Client: My binder covers a mostly helical surface, with adjoining loops, on a YiiM-like 3-alpha helix domain-containing protein from Rhizobium.

The target sequence is MTTLEELIDRTRLDLADESLGVRRSWEDMFRYTLKHYPKETPLDDFDVKLLEARFRASNMNPPVVDGYAKRWRDLLQRSTGV

The starting 79-residue minibinder is MTKKEIKKRLKELKKKAEDEEIGFSDLMTLIYYIVLVDSGGKLSKDETWNEAVKYLDYIYSELEIDNVIDAIEYLLKEL

Backbone model:
Amino acid sequence: MTTLEELIDRTRLDLADESLGVRRSWEDMFRYTLKHYPKETPLDDFDVKLLEARFRASNMNPPVVDGYAKRWRDLLQRSTGV
Amino acid sequence: MTKKEIKKRLKELKKKAEDEEIGFSDLMTLIYYIVLVDSGGKLSKDETWNEAVKYLDYIYSELEIDNVIDAIEYLLKEL
Repeated sequence: MTTLEELIDRTRLDLADESLGVRRSWEDMFRYTLKHYPKETPLDDFDVKLLEARFRASNMNPPVVDGYAKRWRDLLQRSTGV
Repeated sequence: MTKKEIKKRLKELKKKAEDEEIGFSDLMTLIYYIVLVDSGGKLSKDETWNEAVKYLDYIYSELEIDNVIDAIEYLLKEL
């Protein structure tokens, strides 16, 4: 069963050659995601629509909400686990 | 997003900058609006986001509260 932590760790490896700014924007995304979903969460239980709603409820900046949500949707499509 | 909505958000960001509560996501949002204005609105949301992310390395080294406030005031005048 693939967990949120496993997907995050794989993504970090895929980003290893990206610039510092790019990598920091992804780490910020992971940090805020983990405030709402424990790292052990199975990907079957990881709901990006719910996460997006929680980001908006916490008054996260709209362009950032949109950017992070799209990143998660794209990641989940490629993983086929969701 | 309309110009009115962007101006409202910029005023909120200015208040946060004046209170020294600007965080990383606020800086990203500011850069996003700079790219949006500089492109004349010709980029899609995804293109604007991707372009803004590229500027993080540059602007991070020049992050000062006065520069953030100046950028916000510039954007408010241009919109």

What lies on that surface?

Consultant: One patch runs from target Ser19 to Asp28. Another runs from the loop around Asn61, through Pro62 and Pro63, along a helix to Arg71. All structures and binding changes here are computed, not measured. Each variant is compared with the working design, the best so far, which is initially your starting sequence.

Client: What does T29V do?

Consultant: It gives a predicted loss. Thr29, on the binder's second helix, hydrogen-bonds to target Asn61 and packs against it and Pro63. Valine swaps the hydroxyl for a methyl, which may sit poorly beside that polar amide, though the variant's pose is uncertain.

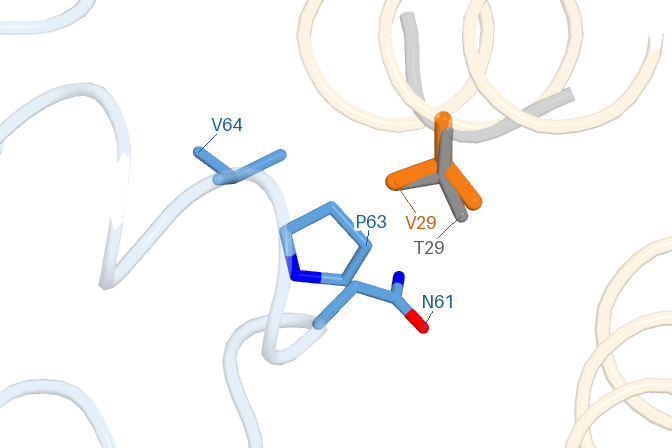
T29V beside target Asn61, Pro63 and Val64, with the old side chain gray, the new orange and target residues blue. Throughout, dashed lines are the polar contacts of just the one model drawn; some don't hold up in repeat predictions, and the text doesn't count them.

Client: And Y33M, on the same helix?

Consultant: The predicted loss is large. Binder Tyr33 rests on target Pro63, and aromatic rings make good partners for proline. Flexible methionine probably cannot match that flat face, but no reliable pose emerges.

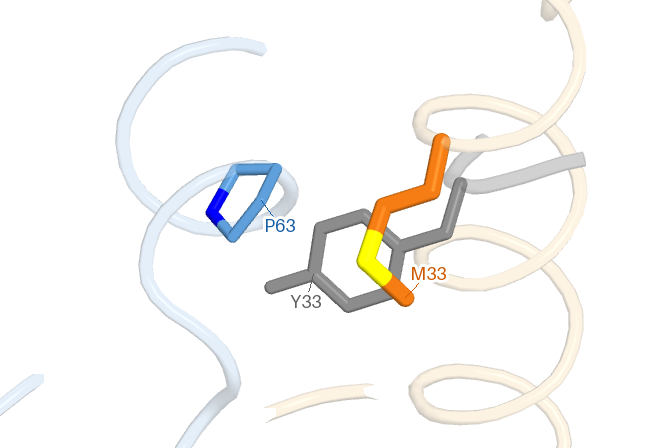
Y33M beside target Pro63.

Client: What about K45R+D46R, on the third helix?

Consultant: Together they bring a large predicted loss, with no dependable placement. Binder Lys45 forms a salt bridge with target Asp66, while Asp46 lies against target Lys70. Arginine at 46 could repel that lysine, but the edits are not separated.

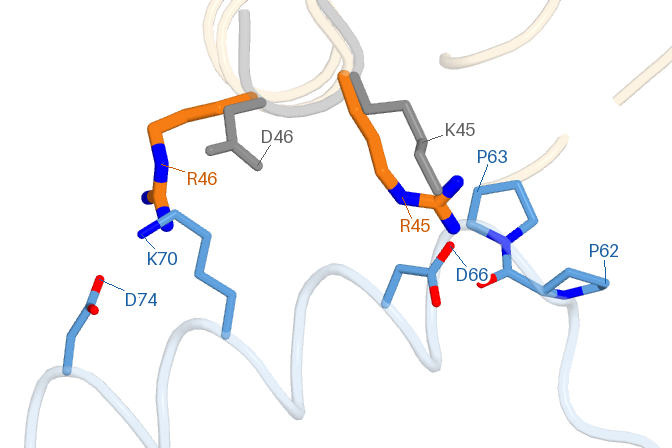
K45R+D46R laid onto the earlier pose, near target Asp66 and Lys70.

Client: How does T29L fare?

Consultant: It shows a large predicted loss. Leucine is bulkier than the threonine tucked against target Asn61 and Pro63. Crowding is plausible, although the new contacts are unresolved.

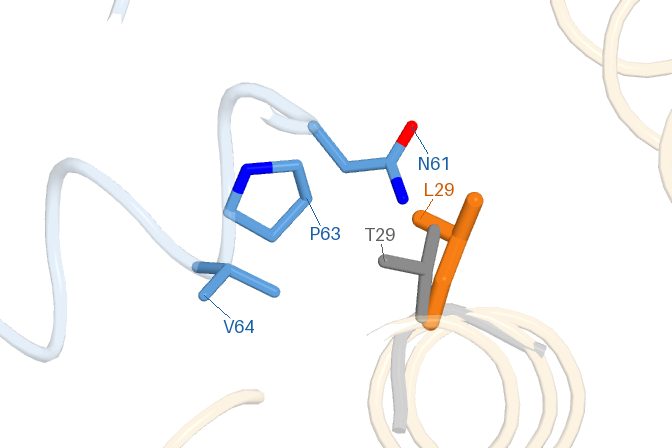
T29L near target Asn61, Pro63 and Val64.

Client: What happens with D57S?

Consultant: A loss is predicted. Asp57, on the binder's third helix, hydrogen-bonds to target Ser19 and the backbone of Gly21. Serine is shorter and uncharged, so it may not span them; its position is unclear.

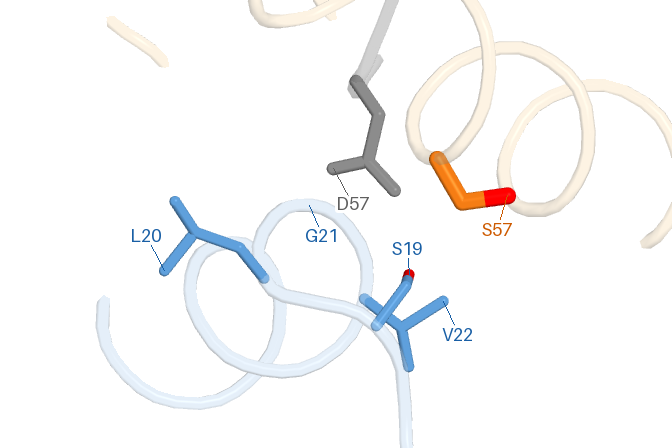
D57S beside target Ser19 and Gly21.

Client: And R9I+D26Y?

Consultant: That pair makes a large predicted loss. Arg9, on the binder's first helix, leans on target Pro62, and binder Asp26 hydrogen-bonds to target Asn61. Both charged residues become largely hydrophobic beside a polar loop, but with the pose in doubt, neither can be singled out.

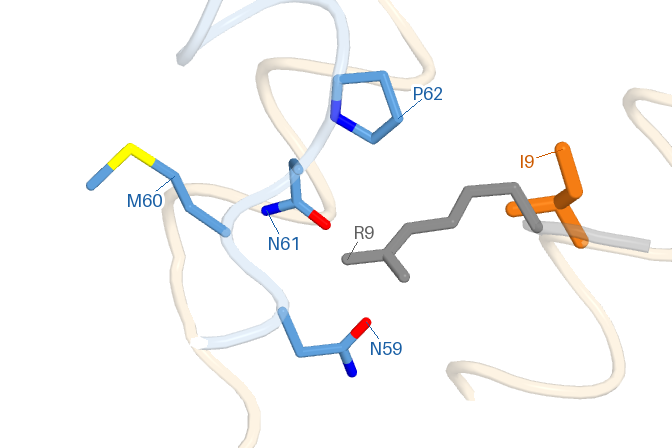
R9I laid onto the earlier pose, near target Asn59, Asn61 and Pro62.

Client: What does D57Y give?

Consultant: A large predicted loss, without a trustworthy pose. A bulky ring probably cannot fit where the compact carboxylate meets target Ser19 and Gly21.

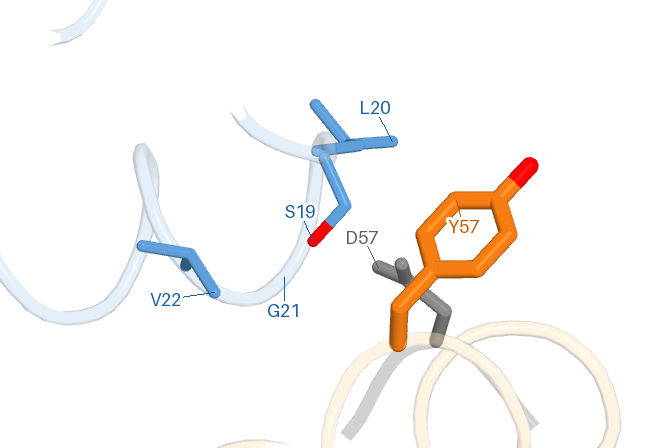
D57Y beside target Ser19 and Gly21.

Client: How about R9K+F24T?

Consultant: The prediction is a loss. Phe24, on the binder's second helix, spreads over target Arg24, Ser25 and Asp28, and threonine offers much less surface. Lysine keeps the charge near target Pro62 but changes the shape. Either could matter, and the arrangement is uncertain.

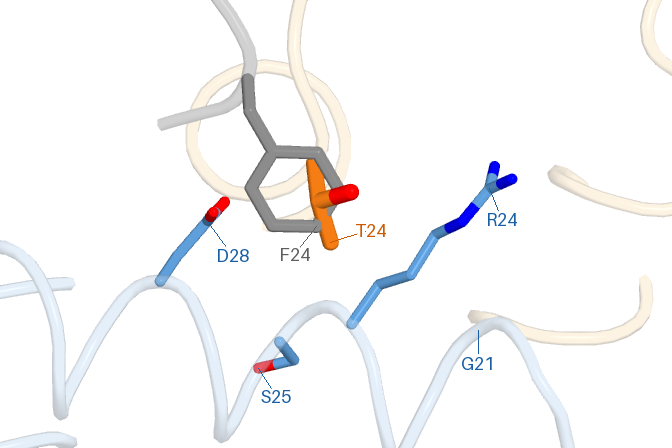
F24T facing target Arg24, Ser25 and Asp28.

Client: And Y33K?

Consultant: Here the predicted loss is large. Like methionine, lysine has no ring to lay on target Pro63, and it adds a charge. That suggests the ring matters, though this variant has no settled pose either.

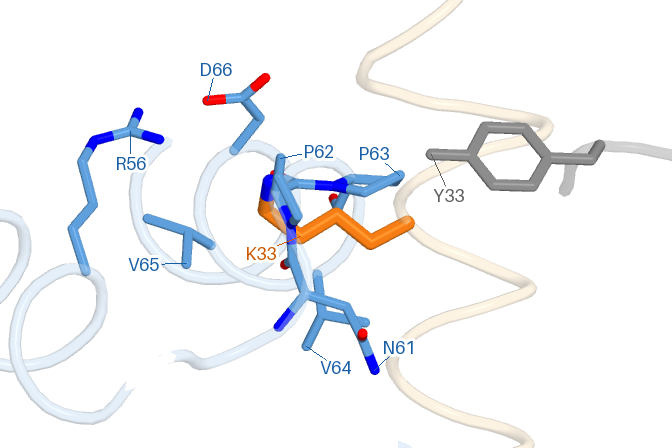
Y33K laid onto the earlier pose, near target Asn61, Pro62 and Pro63.

Client: What comes of D26L+L56T?

Consultant: A large predicted loss. Leucine at binder position 26 cannot make the aspartate's hydrogen bond to target Asn61. On the third helix, Leu56 covers target Gly21, which shorter threonine may not reach. The model is too unsure to divide the blame.

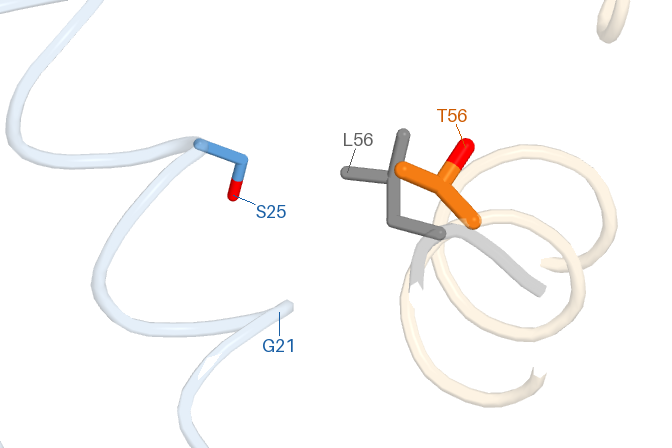
L56T near target Gly21 and Ser25.

Client: What about M28Q+D57G?

Consultant: They produce a predicted loss and an ill-defined complex. Met28, on the binder's second helix, touches target Ser25, and glutamine makes that position more polar. Glycine removes the side chain bonding to target Ser19 and Gly21, and may loosen the helix.

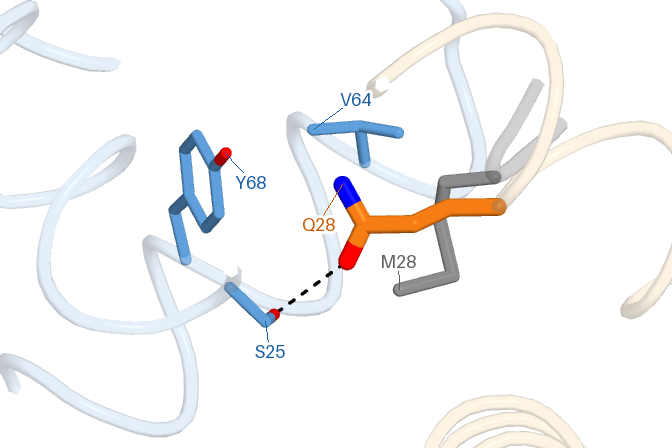
M28Q near target Ser25, Val64 and Tyr68.

Client: And R9D+L13R, both on the first helix?

Consultant: This is a predicted loss. Binder Asp9 makes no lasting contact where arginine met target Pro62, and Arg13 only grazes target Asn61, as leucine did. Elsewhere, binder Leu56 leaves target Gly21, while binder Asp57 gains packing on Gly21 and Val22 and a hydrogen bond to the Val22 backbone. The binder seems to shift, and the new contacts apparently do not compensate.

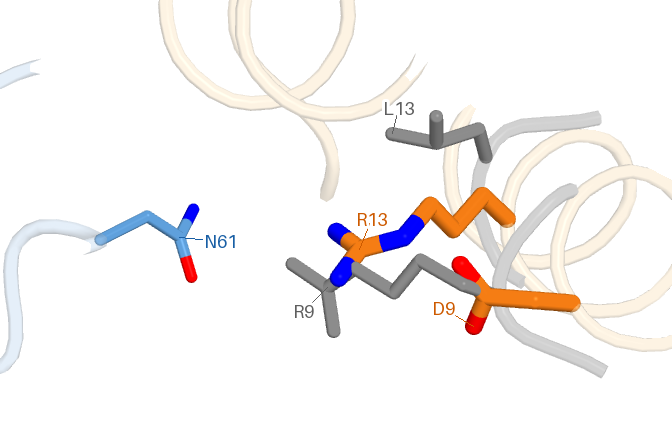
R9D+L13R near target Asn61, with the old binder laid onto the new pose.

Client: What does K45I do?

Consultant: It comes out as a predicted loss. Isoleucine cannot form the lysine's salt bridge with target Asp66. That is the likely reason, although the variant cannot be placed reliably.

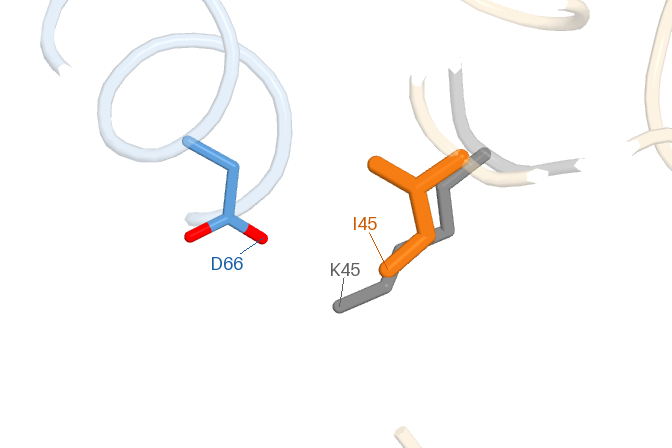
K45I beside target Asp66.

Client: How does L13A+T29N do?

Consultant: A large loss is predicted, with the pose unresolved. Binder Leu13 only brushes target Asn61, though shrinking it could disturb the binder's own packing. Asparagine at 29 stays polar but outgrows threonine, so crowding against target Asn61 and Pro63 is also possible.

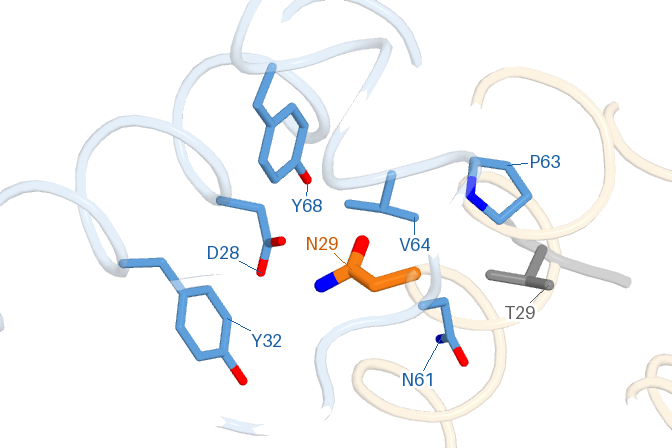
T29N laid onto the earlier pose, near target Asn61, Pro63 and Val64.

Client: And F24Y+D57N?

Consultant: They amount to a predicted loss. Tyrosine adds a hydroxyl to the ring lying on target Arg24, Ser25 and Asp28. Asparagine keeps aspartate's size near target Ser19 and Gly21 but trades an acceptor for a donor. Without a firm pose, the cause stays open.

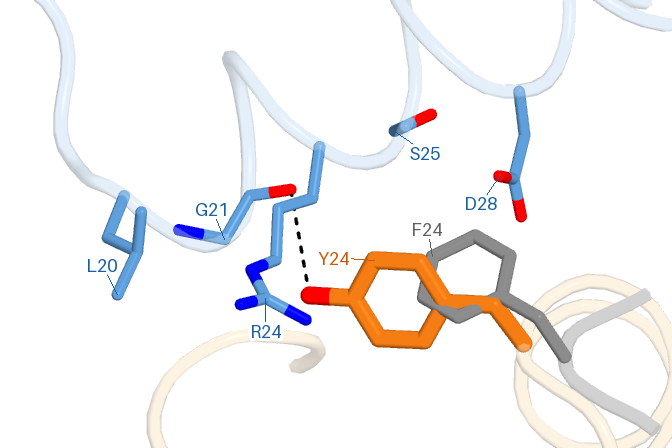
F24Y facing target Arg24, Ser25 and Asp28.

Client: What about F24H+D57Q?

Consultant: The result is a large predicted loss. Histidine offers target Arg24 a smaller, more polar ring, and glutamine may overshoot target Ser19 and Gly21. Both explanations are tentative, since the edits come together and the placement is doubtful.

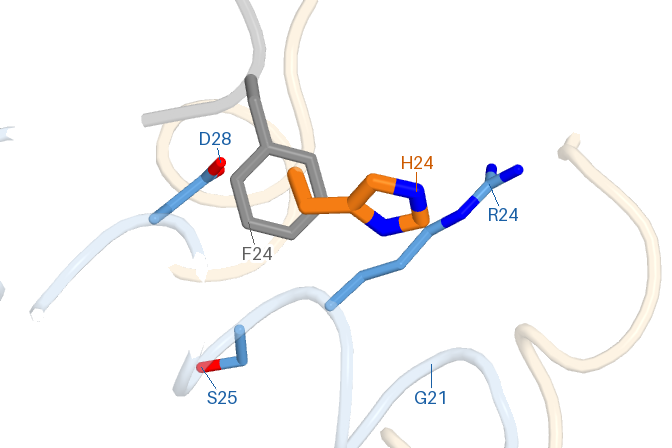
F24H facing target Arg24, Ser25 and Asp28.

Client: What happens with E21I+T29A?

Consultant: A large predicted gain, and this becomes the working design. Binder position 21, in a loop, has no steady target contact before or after. Ala29 still packs on target Asn61 but gives up threonine's hydrogen bond and its contact with Pro63. Binder Tyr33 now hydrogen-bonds to Asn61, and binder Arg9 to the backbone of target Asn59. Meanwhile, binder Asp26 loses its bond to Asn61, and binder Ser25 leaves target Val64.

A smaller residue at 29 may let the loop settle differently, which would fit the losses with valine, leucine and asparagine. Still, neither edit appears alone, so the credit belongs to the pair.

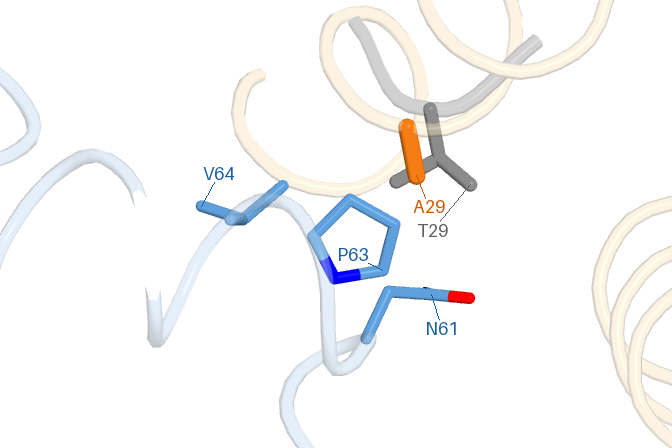
T29A near target Asn61, Pro63 and Val64.

Client: And M28L on that background?

Consultant: It adds a predicted gain and is carried forward. In the working design, binder Met28 only skims target Ser25, Val64 and Tyr68. Leucine packs against Val64 and Tyr68, so its branched shape probably fits this hydrophobic patch more snugly.

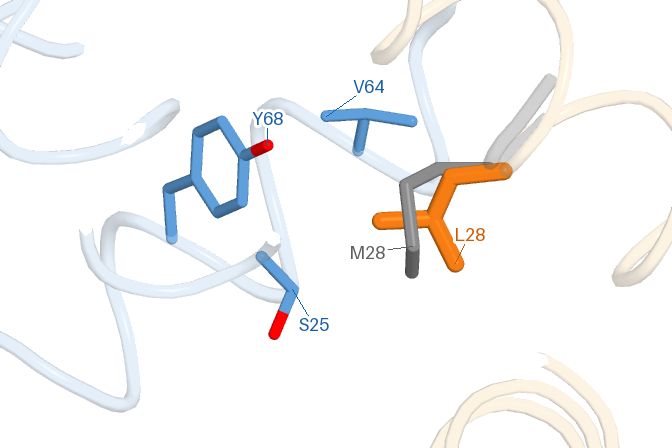
M28L near target Ser25, Val64 and Tyr68.

Client: Which design is best overall?

Consultant: The one carrying E21I+M28L+T29A, with a large predicted gain over the start and a confidently modelled interface.

Its sequence is MTKKEIKKRLKELKKKAEDEIIGFSDLLALIYYIVLVDSGGKLSKDETWNEAVKYLDYIYSELEIDNVIDAIEYLLKEL

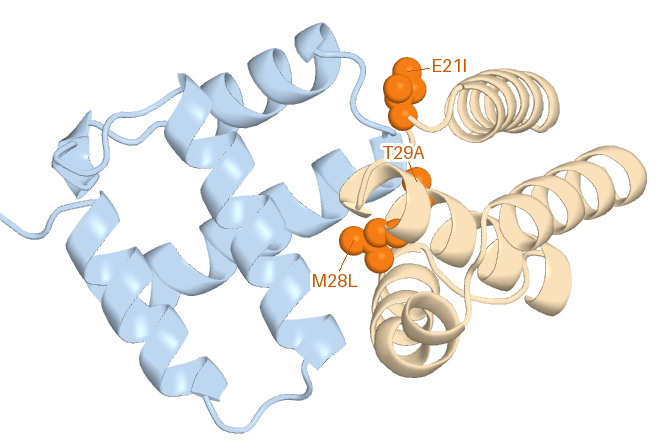
The final complex, with the target pale blue, the binder pale orange and side chains that differ from the start as orange spheres.

Client: So what does this target want from a binder?

Consultant: The predictions favor close hydrophobic packing edged by well-placed polar groups. On the binder's second helix, that means small Ala29 against target Asn61, as seen alongside Ile21, and Leu28 on target Val64 and Tyr68. Binder Tyr33 both covers target Pro63 and bonds to Asn61. On the third helix, they favor positive Lys45 opposite target Asp66, and the short carboxylate of Asp57 at target Ser19 and Gly21.

Binder Arg9 at target Asn59 and Pro62, Phe24 over target Arg24, Asp46 by target Lys70 and Leu56 on target Gly21 look worth keeping, though they change only in paired edits. Binder Met1 and Tyr32 also meet target Pro63, Trp49 lies on target Gly67, Tyr68 and Arg71, and Tyr60 bonds to target Arg24, but no variant tests them.

The predictions argue against valine or bulkier residues at binder position 29, flexible chains replacing the ring at 33, a hydrophobe at 45, and shrinking or enlarging the aspartate at 57.